# Mutating a minibinder against a Pseudomonadota cation transporter

The target is a cation transporter from Pseudomonadota.

Target sequence: MKKALITLFAAATMLTAVSTAQAADAASGKGTVNKIDTATATVNISHEAIPSIKWPAMTMDFKVADKKVLSGIKAGQAVTFGLTKEAKTGYVISHIEAAK

Starting binder sequence: SKKIPEEKKEKLAKGLAKVLVKYAKGNPSLLQFSMQKLMDALDDADELKEKAENVAEALGGNDKVKKAFEDVLKKYLN

Predicted complex (target, then binder):
Amino acid sequence: MKKALITLFAAATMLTAVSTAQAADAASGKGTVNKIDTATATVNISHEAIPSIKWPAMTMDFKVADKKVLSGIKAGQAVTFGLTKEAKTGYVISHIEAAK
Amino acid sequence: SKKIPEEKKEKLAKGLAKVLVKYAKGNPSLLQFSMQKLMDALDDADELKEKAENVAEALGGNDKVKKAFEDVLKKYLN
């Protein structure tokens, strides 16, 4: 007899108020920018592990929420960045700044 | 039923992430969705093998992708 898997709870998440919230980032990271593609609003970052979302250190592309946040960011630059979770894209960069 | 030792989880995560980045290049949403599935399964070897197979299929399902994931799993699982 197969045993039912651990229960899955789909909490009722009514998002009607989310449109006005200026929520803090869902996660944050540090890394080095390898490439910037402003046409696609994408940056490639070699980043350190992000334990809060269980990501190891890796190099990957991120979409940005607003192309304006890329102003002043250059390839080769050490950065810190914030991530927000978007329904279709997953985590996207909400802000990114040069690190010291 | 098979728990993955904590010391192997980090190596598995890095190895699986490298394969995923290589084969999901240019598709950030697919990469992130697949990454989450794999990282959520790191506690159980059987679940991880199942999720890696599903992810390989989502990436196009060719033998090269499947073997890349299998090689990482064989290296750290028995």
């Amino acid at each position: 007899m197969k045993k039912a898997l651990i229960t899955l709870f789909a909490a009722a998440t009514m998002l009607t108020a989310v449109s006005t919230a200026q929520a803090a980032d869902a996660a944050s990271g540090k890394g080095t920018v390898n490439k910037i593609d402003t046409a696609t609003a994408t940056v490639n970052i070699s980043h350190e592990a992000i334990p809060s979302i269980k990501w190891p250190a890796m190099t990957m592309d991120f979409k940005v929420a607003d192309k304006k946040v890329l102003s002043g960011i250059k390839a080769g630059q050490a950065v810190t960045f914030g991530l927000t979770k978007e329904a279709k894209t997953g985590y996207v960069i909400s802000h990114i700044e040069a690190a010291k | 039923s098979k728990k993955i030792p904590e010391e192997k989880k980090e190596k598995l995560a890095k190895g699986l992430a490298k394969v995923l980045v290589k084969y999901a290049k240019g598709n950030p949403s697919l990469l992130q969705f697949s990454m989450q599935k794999l990282m959520d399964a790191l506690d159980d070897a059987d679940e991880l093998k199942e999720k890696a197979e599903n992810v390989a299929e989502a990436l196009g399902g060719n033998d090269k992708v499947k073997k890349a994931f299998e090689d990482v799993l064989k290296k750290y699982l028995n």

Nothing here was measured: both the structures and the effects on binding are computed predictions.

## Trial 1: p.Pro28Asn

Relative to the starting design, p.Pro28Asn is predicted to improve binding. Pro28, in the binder's second helix, rests against target Lys63, whereas Asn28 hydrogen-bonds to the backbone of target Asp61. Proline has no donor to offer that strand, which may explain the gain in this pose. The variant becomes the parent, the design on which further mutations are made.

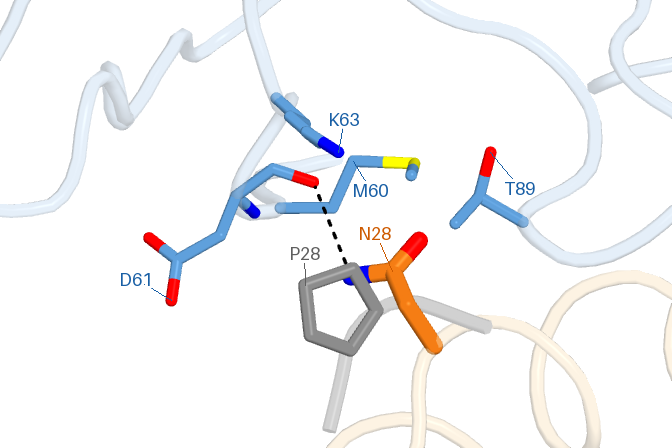
The p.Pro28Asn site, with the old side chain gray, the new one orange, and target Met60, Asp61, Lys63 and Thr89 blue. These views use one predicted model apiece and draw its polar contacts as dashes; the description keeps to bonds found in a majority of the models.

## Trial 2: p.Lys14Glu + p.Gln32Glu

With p.Lys14Glu + p.Gln32Glu on the binder, predicted binding goes up. In helix 1, Lys14 only grazes target Pro56 and Ala57, while Glu14 settles against Ala57. In helix 2, Glu32 keeps the glutamine's contacts with target Trp55, Gly90 and Tyr91, including a hydrogen bond to the Tyr91 backbone. Binder Val21 also gains target Met60, and binder Ser29 bonds to the backbone of target Lys88. Extra negative charge may suit this lysine-rich surface, but neither mutation can be credited alone. Both are kept.

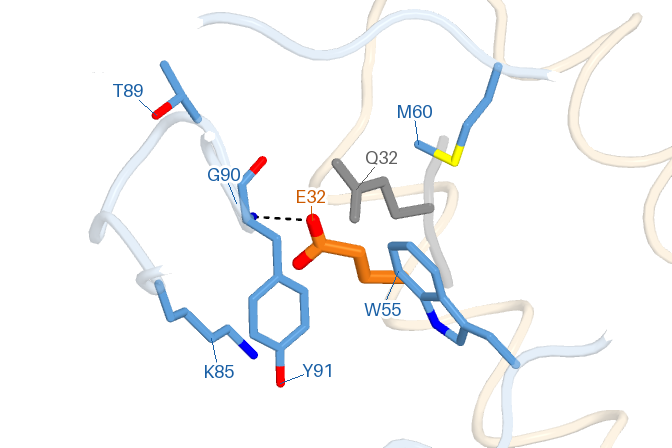
The p.Gln32Glu site with target Trp55, Gly90 and Tyr91.

## Trial 3: p.Glu14Lys + p.Val21Glu + p.Glu32Asn

When p.Glu14Lys + p.Val21Glu + p.Glu32Asn is introduced, the modelled complex is weaker. The binder shifts: residue 14 moves from target Ala57 to Pro56, and residue 21, also in helix 1, from target Met60 to Met58. Asn32 trades target Trp55 for Met60 while holding Gly90 and Tyr91. Binder Phe33 reaches target Lys88, but Ser29 loses its bond there, and binder Asp40 loses its salt bridge to target Lys54. A carboxylate against methionine is a plausible cost, though the three effects cannot be separated. The parent stays.

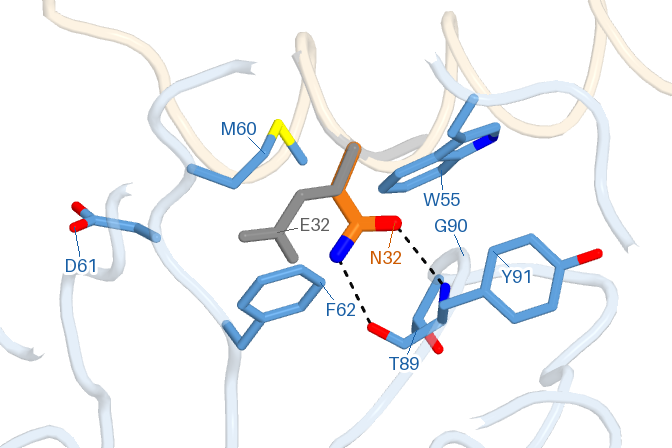
The p.Glu32Asn site with target Trp55, Met60 and Tyr91, the old binder superposed on the new pose.

## Trial 4: p.Asn28Pro + p.Glu32Asn + p.Gln36Met

Given p.Asn28Pro + p.Glu32Asn + p.Gln36Met, the binder is expected to bind more strongly. Gln36 in helix 2 has no stable partner, but in the shifted pose Met36 lies across target Lys85, Ala87, Gly90 and Tyr91. Asn32 again exchanges target Trp55 for Met60, and the restored Pro28 leans on target Asp61 without the hydrogen bond.

Binder Phe33 gains target Lys88 and Thr89, and binder Met39 gains Trp55, while helix 1 gives up contacts along target Pro56 to Met58. Burying a flexible, nonpolar side chain at 36 is an attractive explanation, but this trial does not isolate it. All three mutations carry forward.

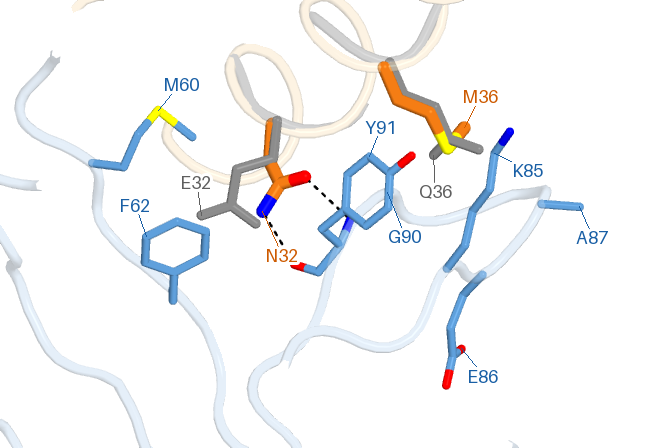
The p.Glu32Asn + p.Gln36Met sites with target Met60, Lys85, Ala87 and Tyr91, the old binder superposed on the new pose.

## Trial 5: p.Ser29Glu + p.Asn32Trp + p.Met39Tyr

The predicted effect of p.Ser29Glu + p.Asn32Trp + p.Met39Tyr is to reduce binding sharply. In the parent's helix 2, Ser29 brushes target Thr89, Asn32 bonds to the Tyr91 backbone, and Met39 covers target Lys54 and Trp55. The variant cannot be placed reliably, so its contacts are unknown. Two bulky aromatics may simply crowd this face. The parent is retained.

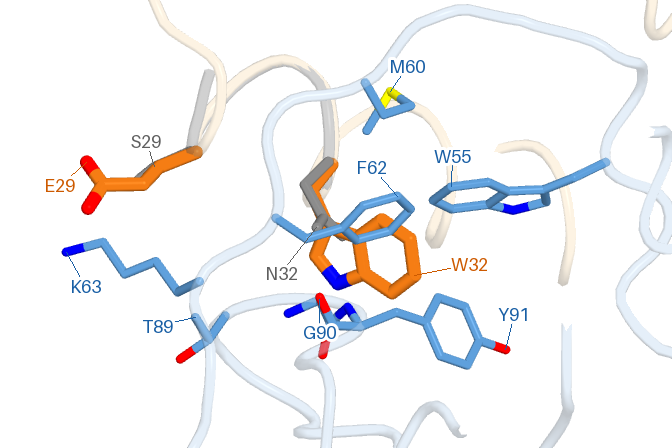
The p.Ser29Glu + p.Asn32Trp sites with target Met60, Thr89 and Tyr91, the variant superposed on the parent's pose.

## Trial 6: p.Ala13Thr + p.Glu14Met

With p.Ala13Thr + p.Glu14Met, computed binding falls far below the parent's. Ala13 skims target Lys54 and Pro56, and Thr13 sits more firmly on Pro56. Residue 14 hardly reaches that proline in either form, and binder Ser29 gains target Thr89. These small changes do not explain so large a loss. Neither mutation is kept.

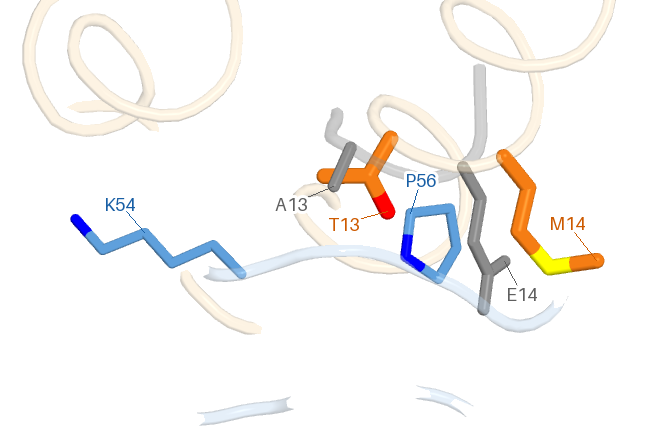
The p.Ala13Thr + p.Glu14Met sites with target Lys54 and Pro56.

## Trial 7: p.Glu14Lys

When p.Glu14Lys is introduced alone, the predicted complex is much weaker. Lys14 makes fuller contact with target Pro56 than glutamate does. Binder Ala17 slips from target Pro56 to Met58, binder Pro28 from target Asp61 to Thr42, and binder Asn32 loses target Met60 while bonding to the Asp61 backbone. Glu14 has no salt bridge to lose, so any charge effect is presumably longer-range, an idea that also fits the loss with neutral Met14. Glu14 stays.

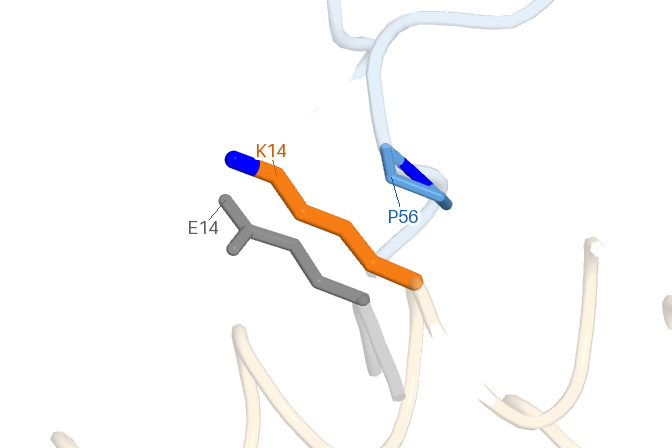
The p.Glu14Lys site with target Pro56.

## Trial 8: p.Met36Glu

If the binder carries p.Met36Glu, it is expected to bind far less strongly. Glu36 forms a salt bridge with target Lys85 in place of methionine's packing across Lys85, Ala87, Gly90 and Tyr91. Despite some new contacts elsewhere, binder Phe33 leaves target Lys88 and Thr89, and binder Asn32 swaps target Met60 for Trp55. An ion pair apparently cannot repay the loss of that nonpolar cover, and Met36 remains.

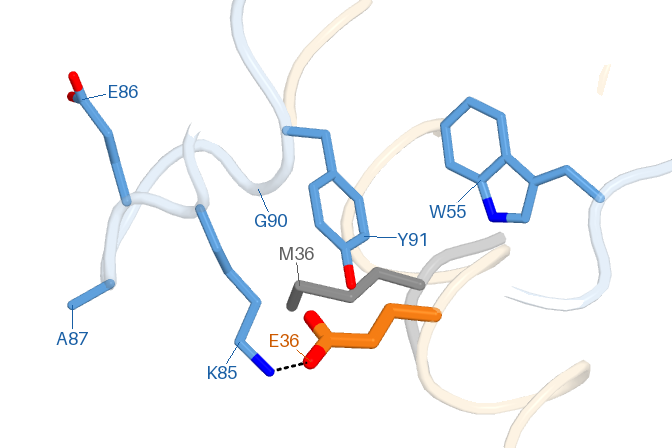
The p.Met36Glu site with target Lys85, Ala87, Gly90 and Tyr91.

## Trial 9: p.Ser29Asn + p.Met36Lys + p.Asp43Glu

The p.Ser29Asn + p.Met36Lys + p.Asp43Glu variant greatly reduces predicted binding. No trustworthy arrangement of the complex emerges. In the parent, Ser29 is marginal and loop residue Asp43 has no consistent partner, so suspicion falls on replacing the well-packed Met36 with a positive charge near target Lys85. That remains an inference, and the parent is unchanged.

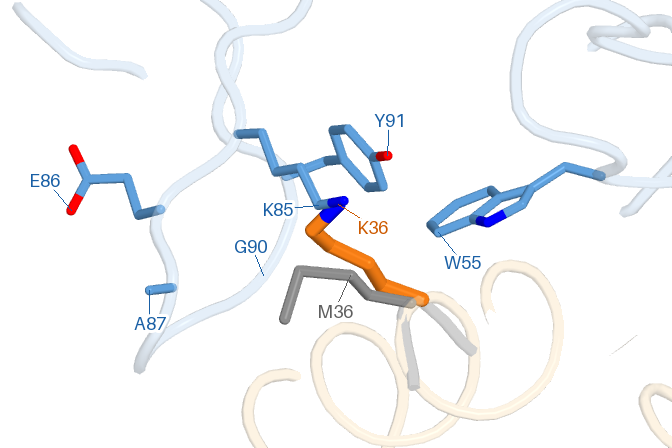
The p.Met36Lys site with target Lys85, Ala87 and Tyr91, the variant superposed on the parent's pose.

## Trial 10: p.Ala17Thr

With p.Ala17Thr on the binder, predicted binding rises. Ala17 in helix 1 contacts target Pro56, while Thr17 spans both Pro56 and Met58. Binder Leu31 also moves from target Met60 to Met58. The small branched side chain probably fills space that alanine leaves open. This variant is the new parent.

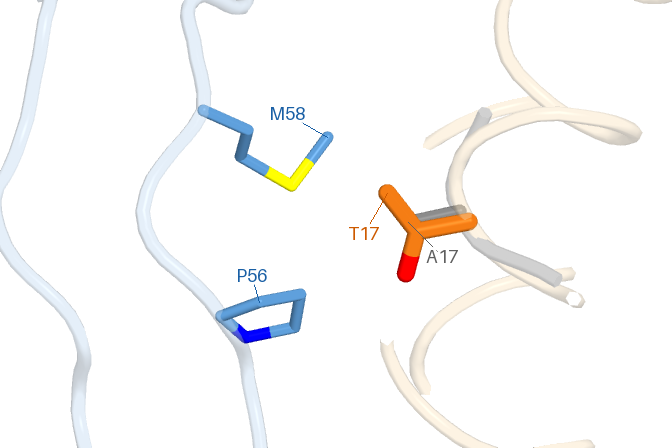
The p.Ala17Thr site with target Pro56 and Met58.

## Trial 11: p.Thr17Glu

Introducing p.Thr17Glu makes the modelled complex weaker. Glu17 still touches target Pro56 and Met58, and binder Leu31 returns to target Met60. With the same partners at 17, the likely difference is chemistry: neither nonpolar side chain can compensate a carboxylate for the water it sheds. Thr17 is kept.

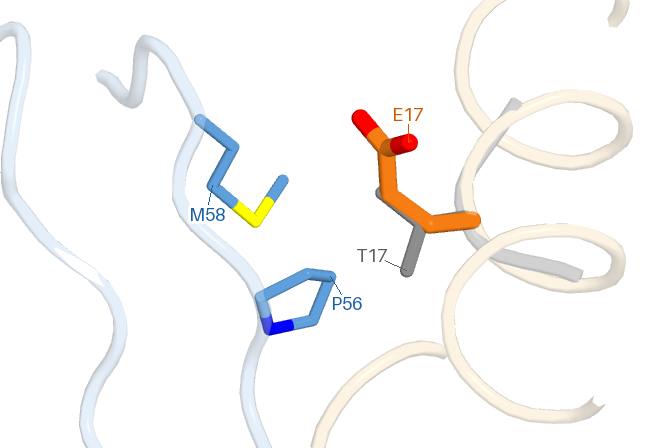
The p.Thr17Glu site with target Pro56 and Met58.

## Trial 12: p.Asn32Thr

A binder mutated by p.Asn32Thr is expected to bind much less strongly. Thr32 keeps target Gly90 and Tyr91, backbone bond included, and adds a bond to the Thr89 backbone, but lies against Trp55 instead of Met60. Binder Met36 loses target Gly90, and binder Asp40 loses its salt bridge to target Lys85. The shorter, branched side chain may make its bonds at the expense of the helix's seating. Asn32 stays.

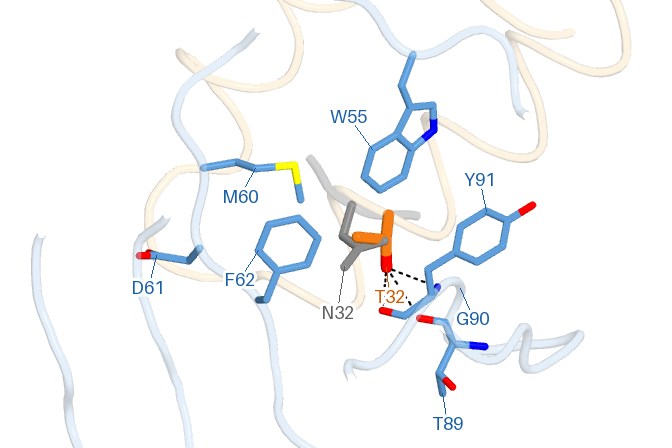
The p.Asn32Thr site with target Trp55, Met60, Thr89 and Tyr91.

## Trial 13: p.Phe33Ser + p.Met39Asp + p.Leu42Tyr

Relative to the parent, p.Phe33Ser + p.Met39Asp + p.Leu42Tyr cuts predicted binding severely. Ser33 scarcely reaches target Lys88 and Thr89, which the phenyl ring covers. Asp39 leaves target Lys54 and Trp55 for Ile53 and Tyr91, hydrogen-bonding to Tyr91 and pairing with Lys85, while binder Asp40 loses its own bridge to that lysine. Tyr42, like leucine, rests on target Lys54. The new polar bonds seem a poor exchange for helix 2's nonpolar packing, though no single mutation can be blamed. None is kept.

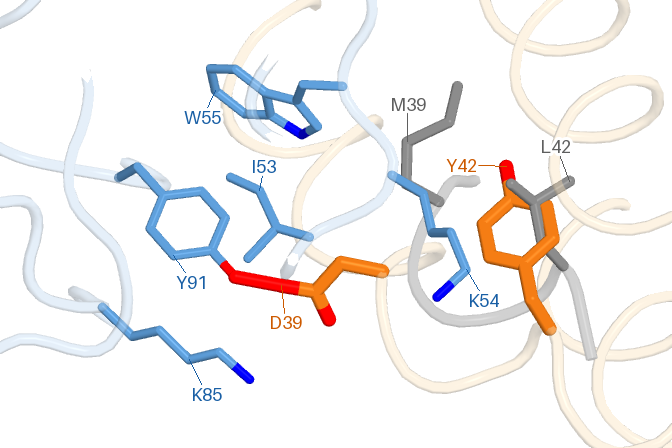
The p.Met39Asp + p.Leu42Tyr sites with target Ile53, Lys54, Trp55, Lys85 and Tyr91.

## Trial 14: p.Asn32Gln + p.Met39Val

With p.Asn32Gln + p.Met39Val, computed binding drops steeply. The variant's position is too uncertain for contacts to be read. Glutamine bonds to target Tyr91 in the starting design but may be too long for the present pose, and valine may fall short of target Lys54 and Trp55, which Met39 reaches. The parent stands.

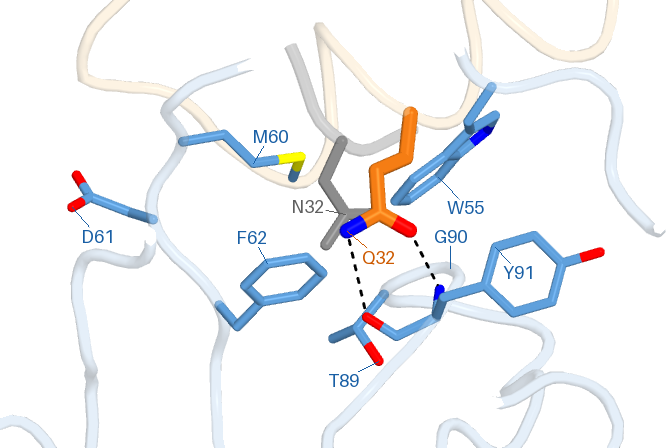
The p.Asn32Gln site with target Trp55, Met60, Gly90 and Tyr91.

## Trial 15: p.Ala13Ile

When p.Ala13Ile is introduced, the predicted complex is about as tight as before. Ile13 turns alanine's glancing contact with target Lys54 and Pro56 into real packing. Binder Lys9 no longer sits near the like-charged Lys54, but binder Asp43 loses its salt bridge to it, and binder Leu31 moves from target Met58 to Met60. Gains and losses may cancel, and Ala13 is retained.

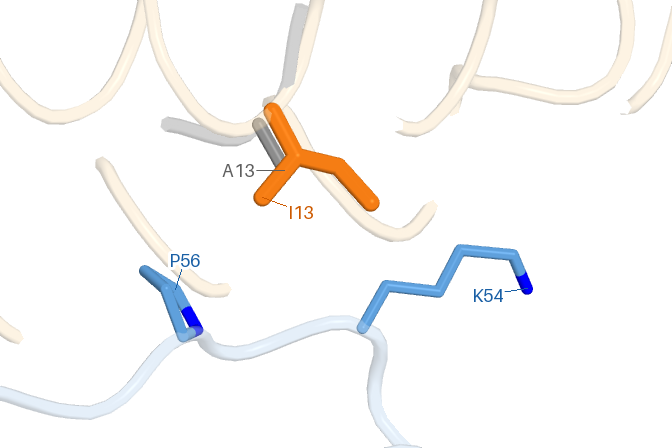
The p.Ala13Ile site with target Lys54 and Pro56.

## Trial 16: p.Met35His

If the binder carries p.Met35His, it is expected to bind far more weakly. Met35 in helix 2 nestles against target Trp55 and Met58. His35 touches target Ile53 and Trp55, hydrogen-bonding to Trp55 and the Ile53 backbone, but abandons Met58. Binder Thr17 also loses Met58, and binder Met39 loses Trp55. A rigid polar ring probably disrupts this hydrophobic cluster, and the mutation is dropped.

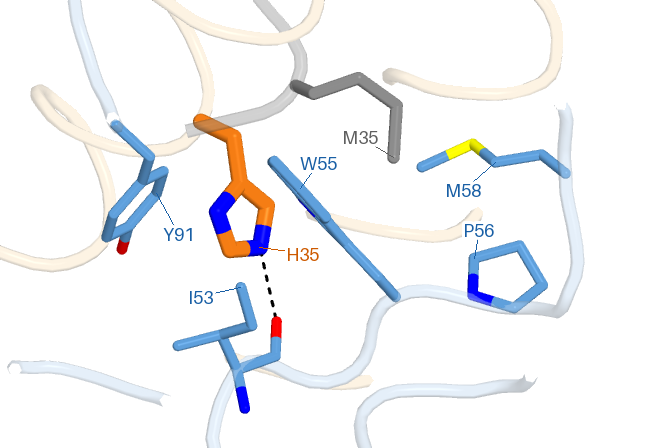
The p.Met35His site with target Ile53, Trp55 and Met58.

## The final design and what the target wants

The best design comes from trial 10 and is predicted to bind far better than the start, with a confidently modelled interface. It carries p.Lys14Glu + p.Ala17Thr + p.Gln32Asn + p.Gln36Met, position 28 having returned to proline.

Final sequence: SKKIPEEKKEKLAEGLTKVLVKYAKGNPSLLNFSMMKLMDALDDADELKEKAENVAEALGGNDKVKKAFEDVLKKYLN

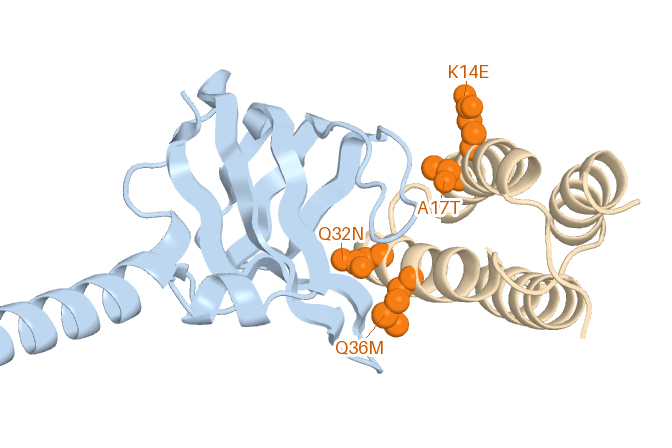
The final complex, with the target pale blue, the binder pale orange, and side chains that differ from the start as orange spheres.

The predictions favor an interface carried by the binder's helix 2, with flexible nonpolar side chains at its center: Met35 on target Trp55 and Met58, and Met36 across target Lys85, Ala87, Gly90 and Tyr91. Binder Phe33 and Met39 extend that surface, although they are mutated only in combinations. At binder position 32, the final pose prefers asparagine, which touches target Met60 while bonding to the Tyr91 backbone.

In helix 1, the models favor a small, uncharged threonine at 17 and glutamate at 14, while 13 accepts alanine or isoleucine. Binder Asp40 and Asp43 pair with target Lys85 and Lys54 at the edge. The predictions argue against lysine at 14, charge at 17 or 36, and threonine at 32, and above all against trading central nonpolar packing for an extra hydrogen bond or salt bridge.